Substitutions in an antibody Fv directed at glutaredoxin

The target is glutaredoxin from Gammaproteobacteria: MNSKTLLLYSGDGCHLCDQAKDIVFQVLPADWRLEEISIRGVPELEARYGVRIPVIAIAGGEEKGWPFTAGQVRKMVGMSEA

The starting Fv, numbered sequentially along each chain (H: marks heavy, L: light, and target residues have no prefix), is: VH: QVQLVQSGAEVKKPGSSVKVSCKASGGSISVSRMSWVRQAPGQGLEWMGWILPERGKTNYAQKFQGRVIITADESSNTAYMELNSLKSEDTAVYYCAKTRIIVLRNKGTIIPQPPNIWGQGTMVTVSS VL: DIVLTQTPLSLPVSLGDQASISCRSSQSLLDSDGNNRLHWYLQKPGQSPKLLIYKASKRFSGVPDRFSGSGSGTDFTLKISRVEAEDLGVYFCSQTLNTDPATFGAGTKLELK

Here is the predicted structure of the unmutated complex.
């Protein structure tokens, strides 16, 4: 059974990443796992995300870069009333 | 929507044991830290311990060391707290609480958040 | 263990008053990431605790803006700008800097005069 997992691509000293974690903490459903992935020292990730962090993503699915709102996170994980 | 539903109230004699269950619905305990907190009548909140079901790790407050056993059954999505050698001062409401952890994948580090989902509480009365 | 001292233990108010509750920690709660690991809960009679404020100053989802938290290091304050009837109950501060064990303050009972 695949777990519901939200990925957060981050880097060292990333103040916007702290803001992203706060939004996620408030709205991510409790049955969802949050996994932070540091891009530091991983060339593919640095190339893809280096100027875009924080980036939230669903594995094999949607990505959303900063800025994003609580409402946008809810929609991304299927919490909206739609 | 995630809910924690605890087993019903119990009346116990001194020297006996109690095992309180805490079943999660709408979400997995495997992605969480599950904590137990008690509250004696008219008193404040007191941490008892926690379990990380995914890692099989437990931690107990020193006051309860040797008397408390916290377990989890991931297949039934249920956490348990067993308190042995009951005394009258163990009369309390026992709460389970769930907190999300953040897994730092490349470093294996776990960052707990404050508990934000609580069970309804289970009254345990110890009387002779 | 980190000791949290709340004052006052009982706070009688009239509806519409401002309320202010203090929590002092025996050790700094400022974590290496710059976050203060101090949180506030409200427990209404017969109910389980509910998270109001986390990391000293951040309102949790669904918490009215009349609740505000402030402070850093060892001294923290919860304020309610205009007390409403549903705000009555016991307020606990809690720390998660050290969860071996985590600790709570003794509580402040917000009650009508």
């Amino acid at each position: 059974m695949n777990s519901k997992t939200l990925l957060l691509y981050s880097g060292d000293g990333c103040h916007l990443c702290d803001q992203a974690k706060d939004i996620v903490f408030q709205v991510l459903p409790a049955d969802w796992r949050l996994e932070e992935i540091s891009i530091r020292g991983v060339p593919e990730l640095e190339a893809r995300y280096g100027v875009r962090i924080p980036v939230i993503a669903i594995a094999g699915g949607e990505e959303k870069g900063w800025p994003f709102t609580a409402g946008q996170v809810r929609k991304m994980v299927g919490m909206s009333e739609a | 929507q995630v809910q924690l539903v605890q087993s019903g109230a119990e009346v116990k004699k001194p020297g006996s044991s109690v095992k309180v269950s805490c079943k999660a619905s709408g979400g997995s305990i495997s992605v969480s830290r599950m904590s137990w907190v008690r509250q004696a009548p008219g008193q404040g909140l007191e941490w008892m311990g926690w379990i990380l079901p995914e890692r099989g790790k437990t931690n107990y407050a020193q006051k309860f060391q040797g008397r408390v056993i916290i377990t989890a059954d991931e297949s039934s999505n249920t956490a348990y707290m067993e308190l042995n050698s009951l005394k009258s001062e163990d009369t309390a409401v026992y709460y389970c609480a769930k907190t999300r952890i953040i897994v730092l994948r490349n470093k294996g580090t776990i960052i707990p958040q404050p508990p934000n989902i609580w069970g309804q509480g289970t009254m345990v009365t110890v009387s002779s | 263990d980190i000791v949290l001292t709340q004052t006052p233990l009982s706070l009688p108010v009239s509806l519409g008053d401002q309320a202010s509750i203090s929590c002092r920690s025996s050790q700094s709660l400022l974590d290496s990431d710059g976050n203060n690991r101090l949180h506030w809960y409200l427990q209404k009679p017969g109910q389980s605790p509910k998270l109001l404020i986390y990391k000293a100053s951040k309102r949790f989802s669904g918490v009215p803006d009349r609740f505000s938290g402030s402070g850093s290091g060892t001294d923290f304050t919860l304020k309610i700008s205009r007390v409403e009837a549903e705000d009555l109950g016991v307020y606990f501060c809690s720390q998660t800097l050290n969860t071996d064990p985590a600790t709570f303050g003794a509580g402040t009972k917000l009650e009508l005069k």

All structures and binding effects described here are predicted by computation, not measured.

1. The first mutant combines R to L at position H:105, P to K at H:114 and R to K at L:59. In the starting baseline, H:R105 forms a salt bridge with E35, pairs its backbone with E36 and lies against I37; H:P114 touches F25, and the L:R59 backbone hydrogen-bonds to Q26. These substitutions weaken predicted affinity and are dropped. No reliable bound structure emerges, but losing the charge opposite E35 is one possible cause.

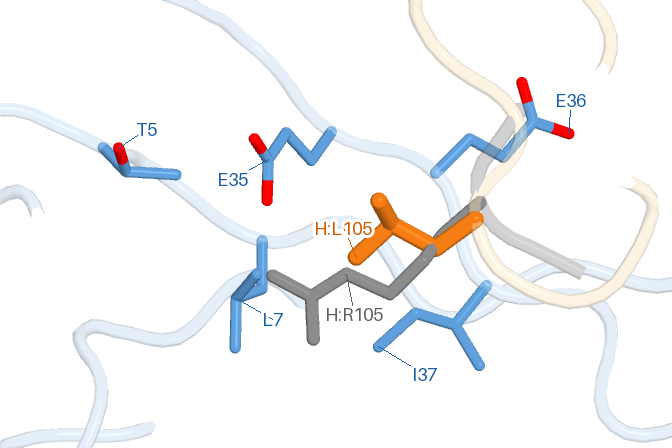
R to L at H:105 near E35, E36 and I37, with the old side chain gray, the new one orange and target residues blue. Each close-up shows one of several predicted models, with close polar atoms joined by dashes; some don't hold up in repeat predictions, and the text doesn't count them.

2. E to L at position H:54 replaces a salt-bridge partner of R33, and I to W at H:102 enlarges a residue resting on L34. The binder bearing both is predicted to perform about like the baseline, which stays. Its placement is uncertain, so the substitutions may be individually harmless or may offset each other.

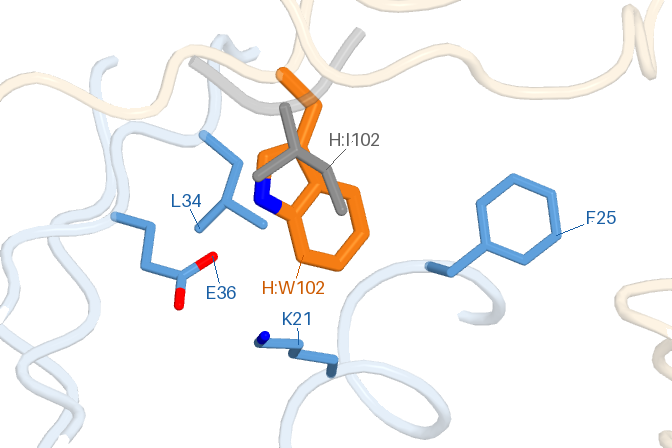
I to W at H:102, with K21, F25, L34 and E36.

3. V to I at position H:31 and Q to L at H:113 alter residues touching R33 and F25, respectively. The modelled interface is plausibly more stable, and this mutant becomes the baseline. H:I31 now spans D31, W32 and R33, while H:L113 stays on F25 as H:P114 and L:L51 lose contact with it. Wider coverage by isoleucine, or a nonpolar partner for the aromatic ring, could explain the gain.

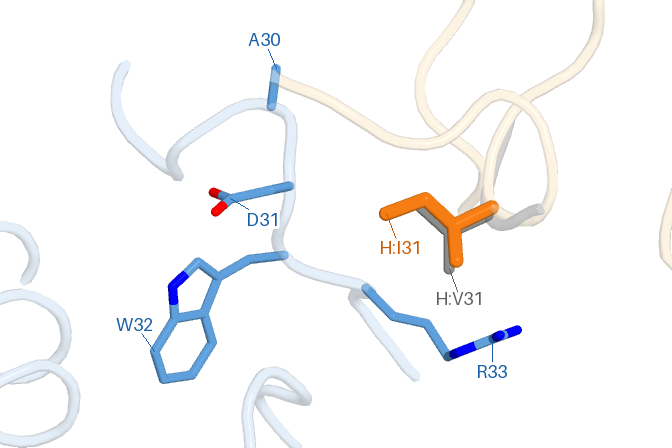
V to I at H:31, with A30, D31, W32 and R33.

4. Next come S to D at position H:32, E to D at H:54 and V to I at H:103. H:S32 has no lasting contact, H:E54 pairs with R33, and H:V103 makes backbone hydrogen bonds with L34 and E36. The combination seems to help predicted binding greatly and is carried forward. H:I103 keeps those bonds and adds packing against R33 and E35, H:D54 retains the salt bridge, and H:D32 grazes A30. The H:I31 backbone gains a hydrogen bond to R33, although the like-charged H:R55 also comes near that arginine. A closer fit around R33 probably outweighs the repulsion.

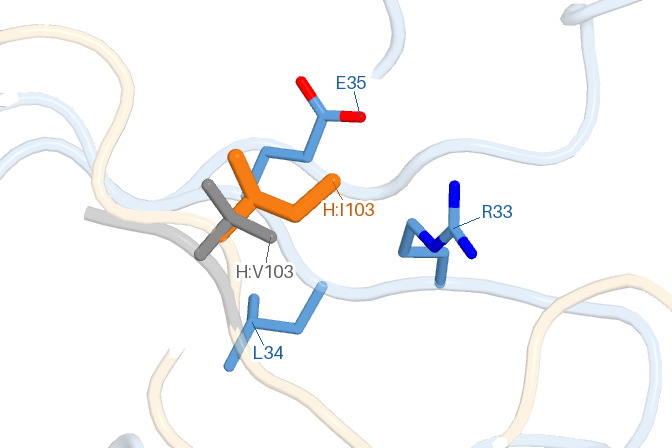
V to I at H:103, with R33, L34 and E35.

5. This mutant makes three reversions: I to V at position H:31, D to E at H:54 and I to V at H:103. All three baseline residues contact R33. The model suggests that affinity is lower than before, so the baseline stands. H:E54 and H:V103 keep the same partners, but H:V31 touches only D31, which may account for the loss. H:D32 and H:L113 remain, so they appear insufficient to sustain the whole earlier gain.

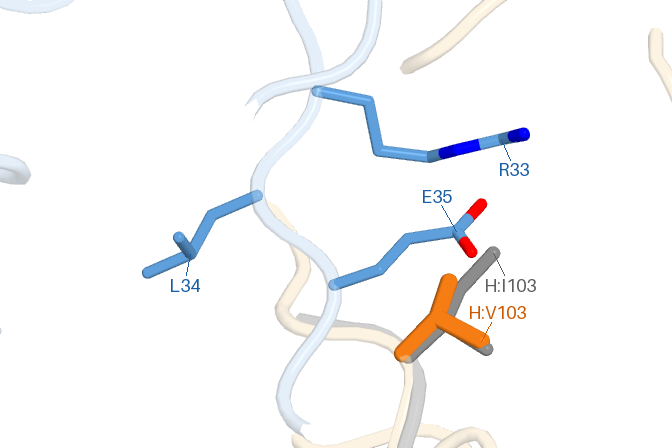
I to V at H:103, with R33, L34 and E35.

6. The substitutions are N to V at position H:106, L to I at H:113 and F to L at L:60. H:N106 hydrogen-bonds to the S38 backbone, and the other two lie against F25. Together they push predicted binding sharply downward and are discarded. The complex cannot be modelled reliably, but valine lacks asparagine's hydrogen-bonding amide, and reshaping two neighbours of F25 may loosen the fit around its ring.

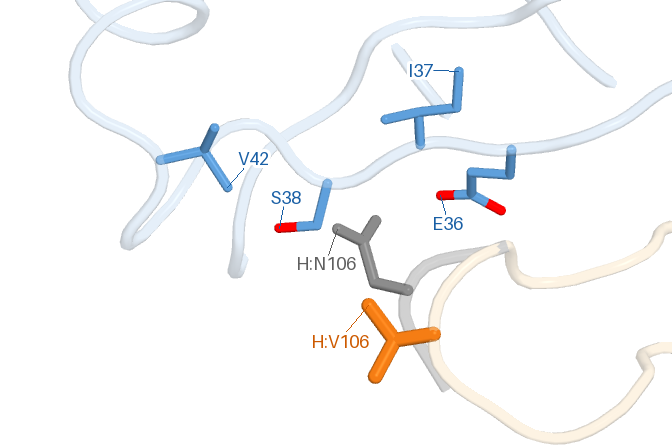
N to V at H:106, with E36, I37, S38 and V42.

7. I to V at position H:102 and L to E at H:104 change residues that rest on L34 and E36, respectively. The pair greatly weakens predicted affinity and is not kept. Without a dependable structure, the explanation rests on chemistry: glutamate would bring a negative charge beside E36, and valine offers less nonpolar surface.

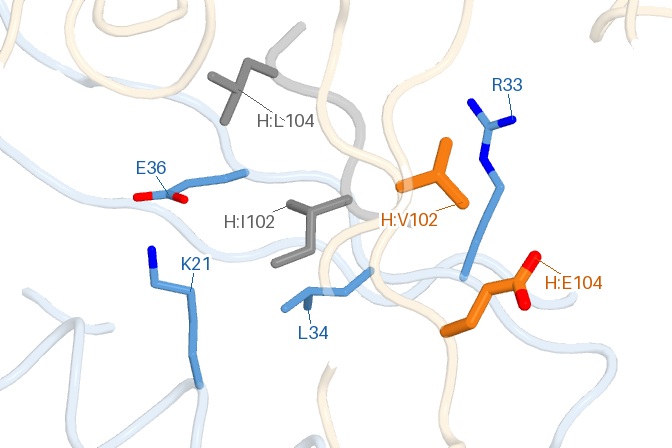
I to V at H:102 and L to E at H:104, with K21, R33, L34 and E36.

8. G to A at position H:27 accompanies I to L at H:101. The glycine only brushes A30, and the isoleucine brushes R33 and L34. This binder is predicted to underperform the baseline by a wide margin and is set aside. H:A27 gains packing with A30 and D31, H:L101 grazes only L34, and H:I31 loses W32. These shifts hardly explain so large a loss; altered loop conformation may contribute.

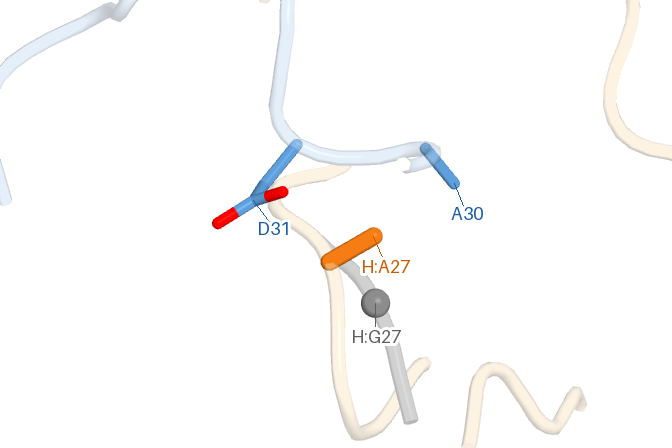
G to A at H:27, with A30 and D31.

9. This mutant carries G to W at position H:26, K to N at L:55 and K to M at L:58. H:G26 lightly touches A30, and both lysines form salt bridges with D22. The interface is predicted to be far less stable, leaving the baseline in place. No trustworthy binding geometry is found. Removing both positive partners of D22 is a likely cost, though the bulky tryptophan may also interfere.

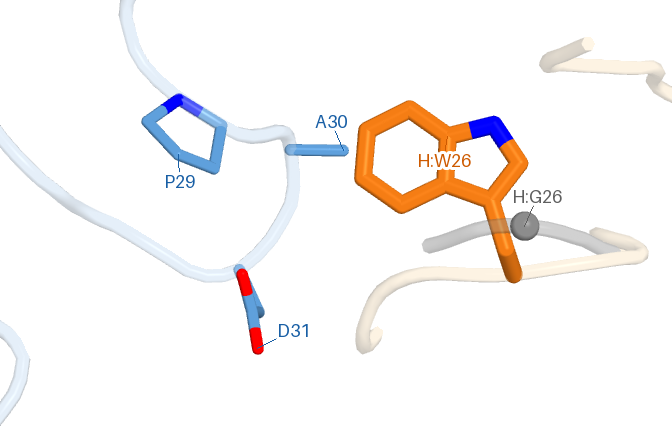
G to W at H:26, laid onto the earlier design's pose, with P29, A30 and D31.

10. D to N at position L:33 and P to T at L:101 involve residues with no persistent target contact. The pair seems to help predicted binding and enters the baseline. L:N33 just reaches D18, L:T101 makes no lasting contact, and L:Y54 loses a hydrogen bond to D22. The contacts do not explain the gain, though removing a negative charge near D18 may ease repulsion.

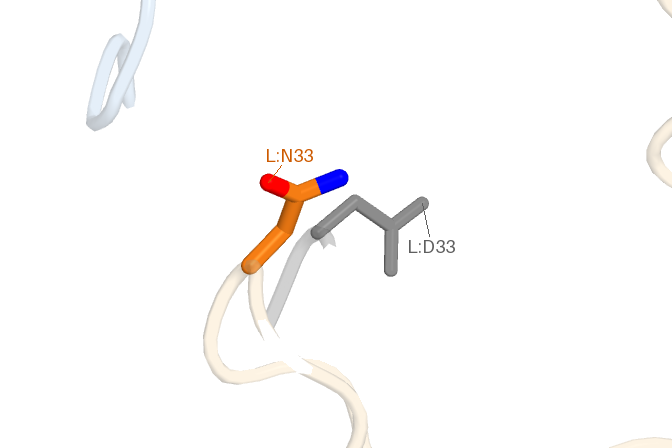
D to N at L:33, with no target residue close enough to draw.

11. The substitutions are L to F at position H:52, I to L at H:101 and F to W at L:60. H:L52 grazes R33, H:I101 grazes R33 and L34, and L:F60 lies against F25. The model suggests much lower affinity, and the mutant is dropped. L:W60 touches both F25 and Q26, but H:F52 and H:L101 no longer reach R33, and H:I31 loses its hydrogen bond to it. Disturbance around R33 is a possible cause; leucine at H:101, shared with mutant 8, is suspect but never tested alone.

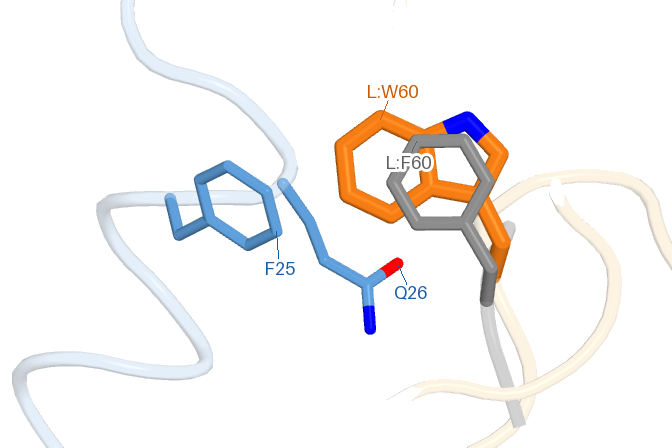
F to W at L:60, with F25 and Q26.

12. G to I at position H:26 joins R to K at H:105 and N to Y at H:116. H:G26 and H:N116 skim A30 and F25, respectively, while H:R105 engages E35, E36 and I37. The set pushes computed binding steeply downward and is not retained. H:K105 preserves the salt bridge and backbone bond but loses the packing against E35 and I37. H:Y116 settles on F25, H:I26 has no stable contact, and H:I31 loses its bond to R33. Arginine's broad, flat end may supply a fit that charge alone cannot.

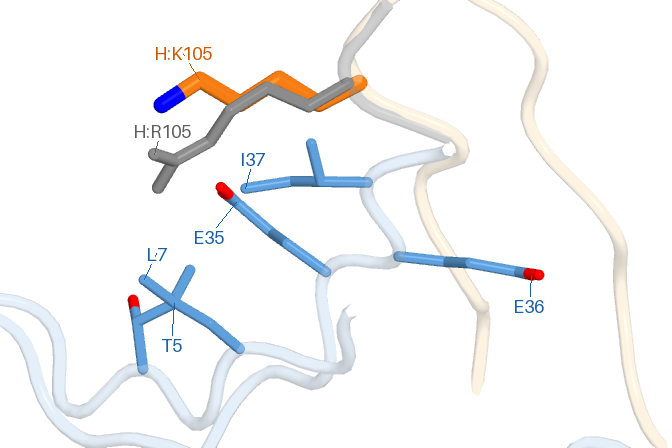
R to K at H:105, with E35, E36 and I37.

13. This mutant has G to P at position H:27, S to M at H:30 and I to V at H:102. The first two sites lightly touch A30 and R33, respectively, and the third rests on L34. The combination seems to hurt predicted binding badly, so the baseline stays. H:P27 lies against A30 and D31, while the others keep their partners. The contacts offer little explanation, but proline may restrict a loop that needs glycine's flexibility, and the smaller valine recurs from mutant 7.

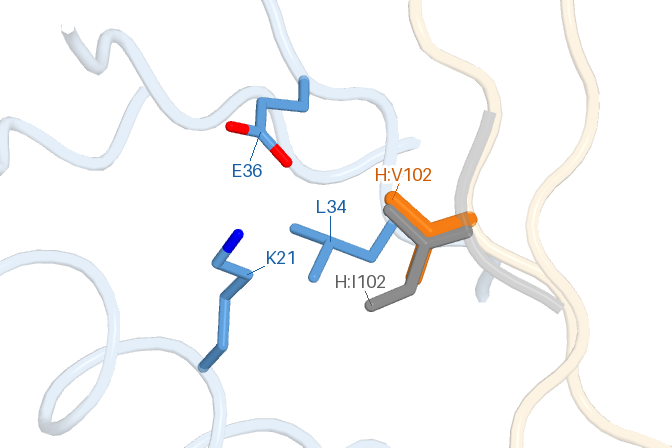
I to V at H:102, with K21, L34 and E36.

14. I to Q at position H:31 comes with L to H at H:104 and L to I at H:113. The old residues cover D31 through R33, E36 and F25, respectively. These substitutions greatly weaken expected affinity and are discarded. The bound arrangement is unresolved, but two packing side chains become more polar, and the branching of isoleucine at H:113, also present in mutant 6, may suit F25 poorly.

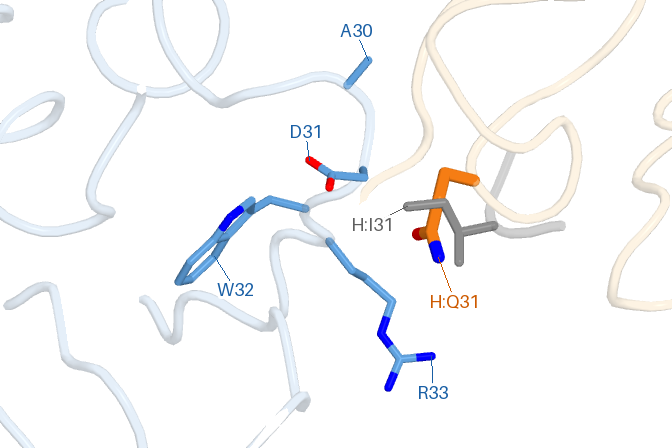
I to Q at H:31, with A30, D31, W32 and R33.

15. T to S at position H:99, T to G at H:109 and T to N at L:99 replace threonines that make no sustained target contact. The binder bearing them is predicted to outperform the baseline and replaces it. The new residues make no lasting contact either, but H:K107 gains a salt bridge with D12 and packing against S38, and H:N106 reaches I37. H:I31 loses its hydrogen bond to R33, which therefore appears dispensable. The benefit is probably indirect, perhaps through repositioning of the long CDR-H3 loop.

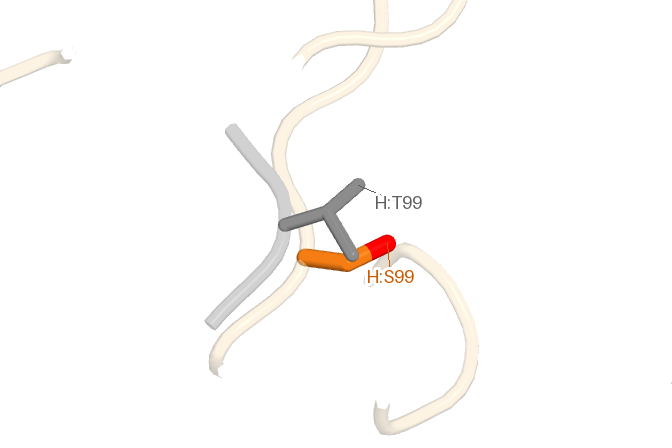
T to S at H:99, with no target residue close enough to draw.

Mutant 15 is the best design overall, combining the substitutions of mutants 3, 4, 10 and 15. Its interface is modelled with confidence, and it is predicted to bind far better than the start. Its sequence is: VH: QVQLVQSGAEVKKPGSSVKVSCKASGGSISIDRMSWVRQAPGQGLEWMGWILPDRGKTNYAQKFQGRVIITADESSNTAYMELNSLKSEDTAVYYCAKSRIIILRNKGGIIPLPPNIWGQGTMVTVSS VL: DIVLTQTPLSLPVSLGDQASISCRSSQSLLDSNGNNRLHWYLQKPGQSPKLLIYKASKRFSGVPDRFSGSGSGTDFTLKISRVEAEDLGVYFCSQTLNNDTATFGAGTKLELK

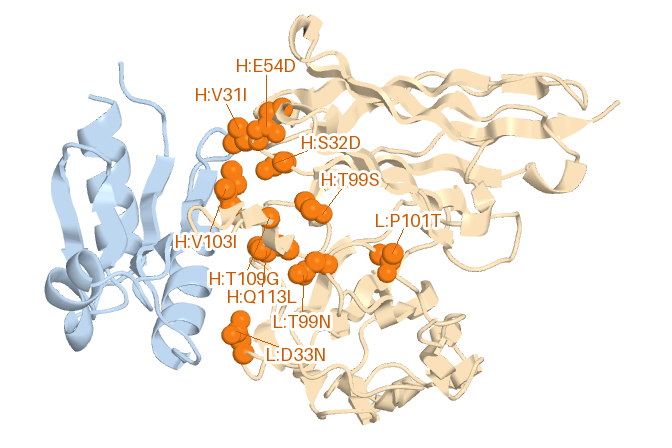
The whole final complex, with the target pale blue, the binder pale orange and side chains that differ from the start as orange spheres.

The predictions favor a binder whose CDR-H3 pairs backbone to backbone with the target strand at L34 and E36, through H:I103 and H:R105. Around this pairing they favor substantial aliphatic side chains: isoleucine at H:31 over D31 through R33, isoleucine at H:102 by K21 and F25, isoleucine at H:103 against E35, leucine at H:104 against E36, and leucine at H:113 on F25. H:R100 and H:N106 add hydrogen bonds to the target backbone.

They also favor complementary charges: aspartate at H:54 for R33, arginine at H:105 for E35, lysine at H:107 for D12, and lysines at L:55 and L:58 for D22. Near D18, the preferred design has neutral asparagines at L:33 and L:35.

The predictions disfavor mutants that strip the positive partners from D22 or E35, put polar residues at H:31 or H:104, shorten H:102, replace the glycines at H:26 and H:27, or interchange leucine and isoleucine at H:101 or H:113. Because every mutant combines substitutions, each preference at a single position remains an inference.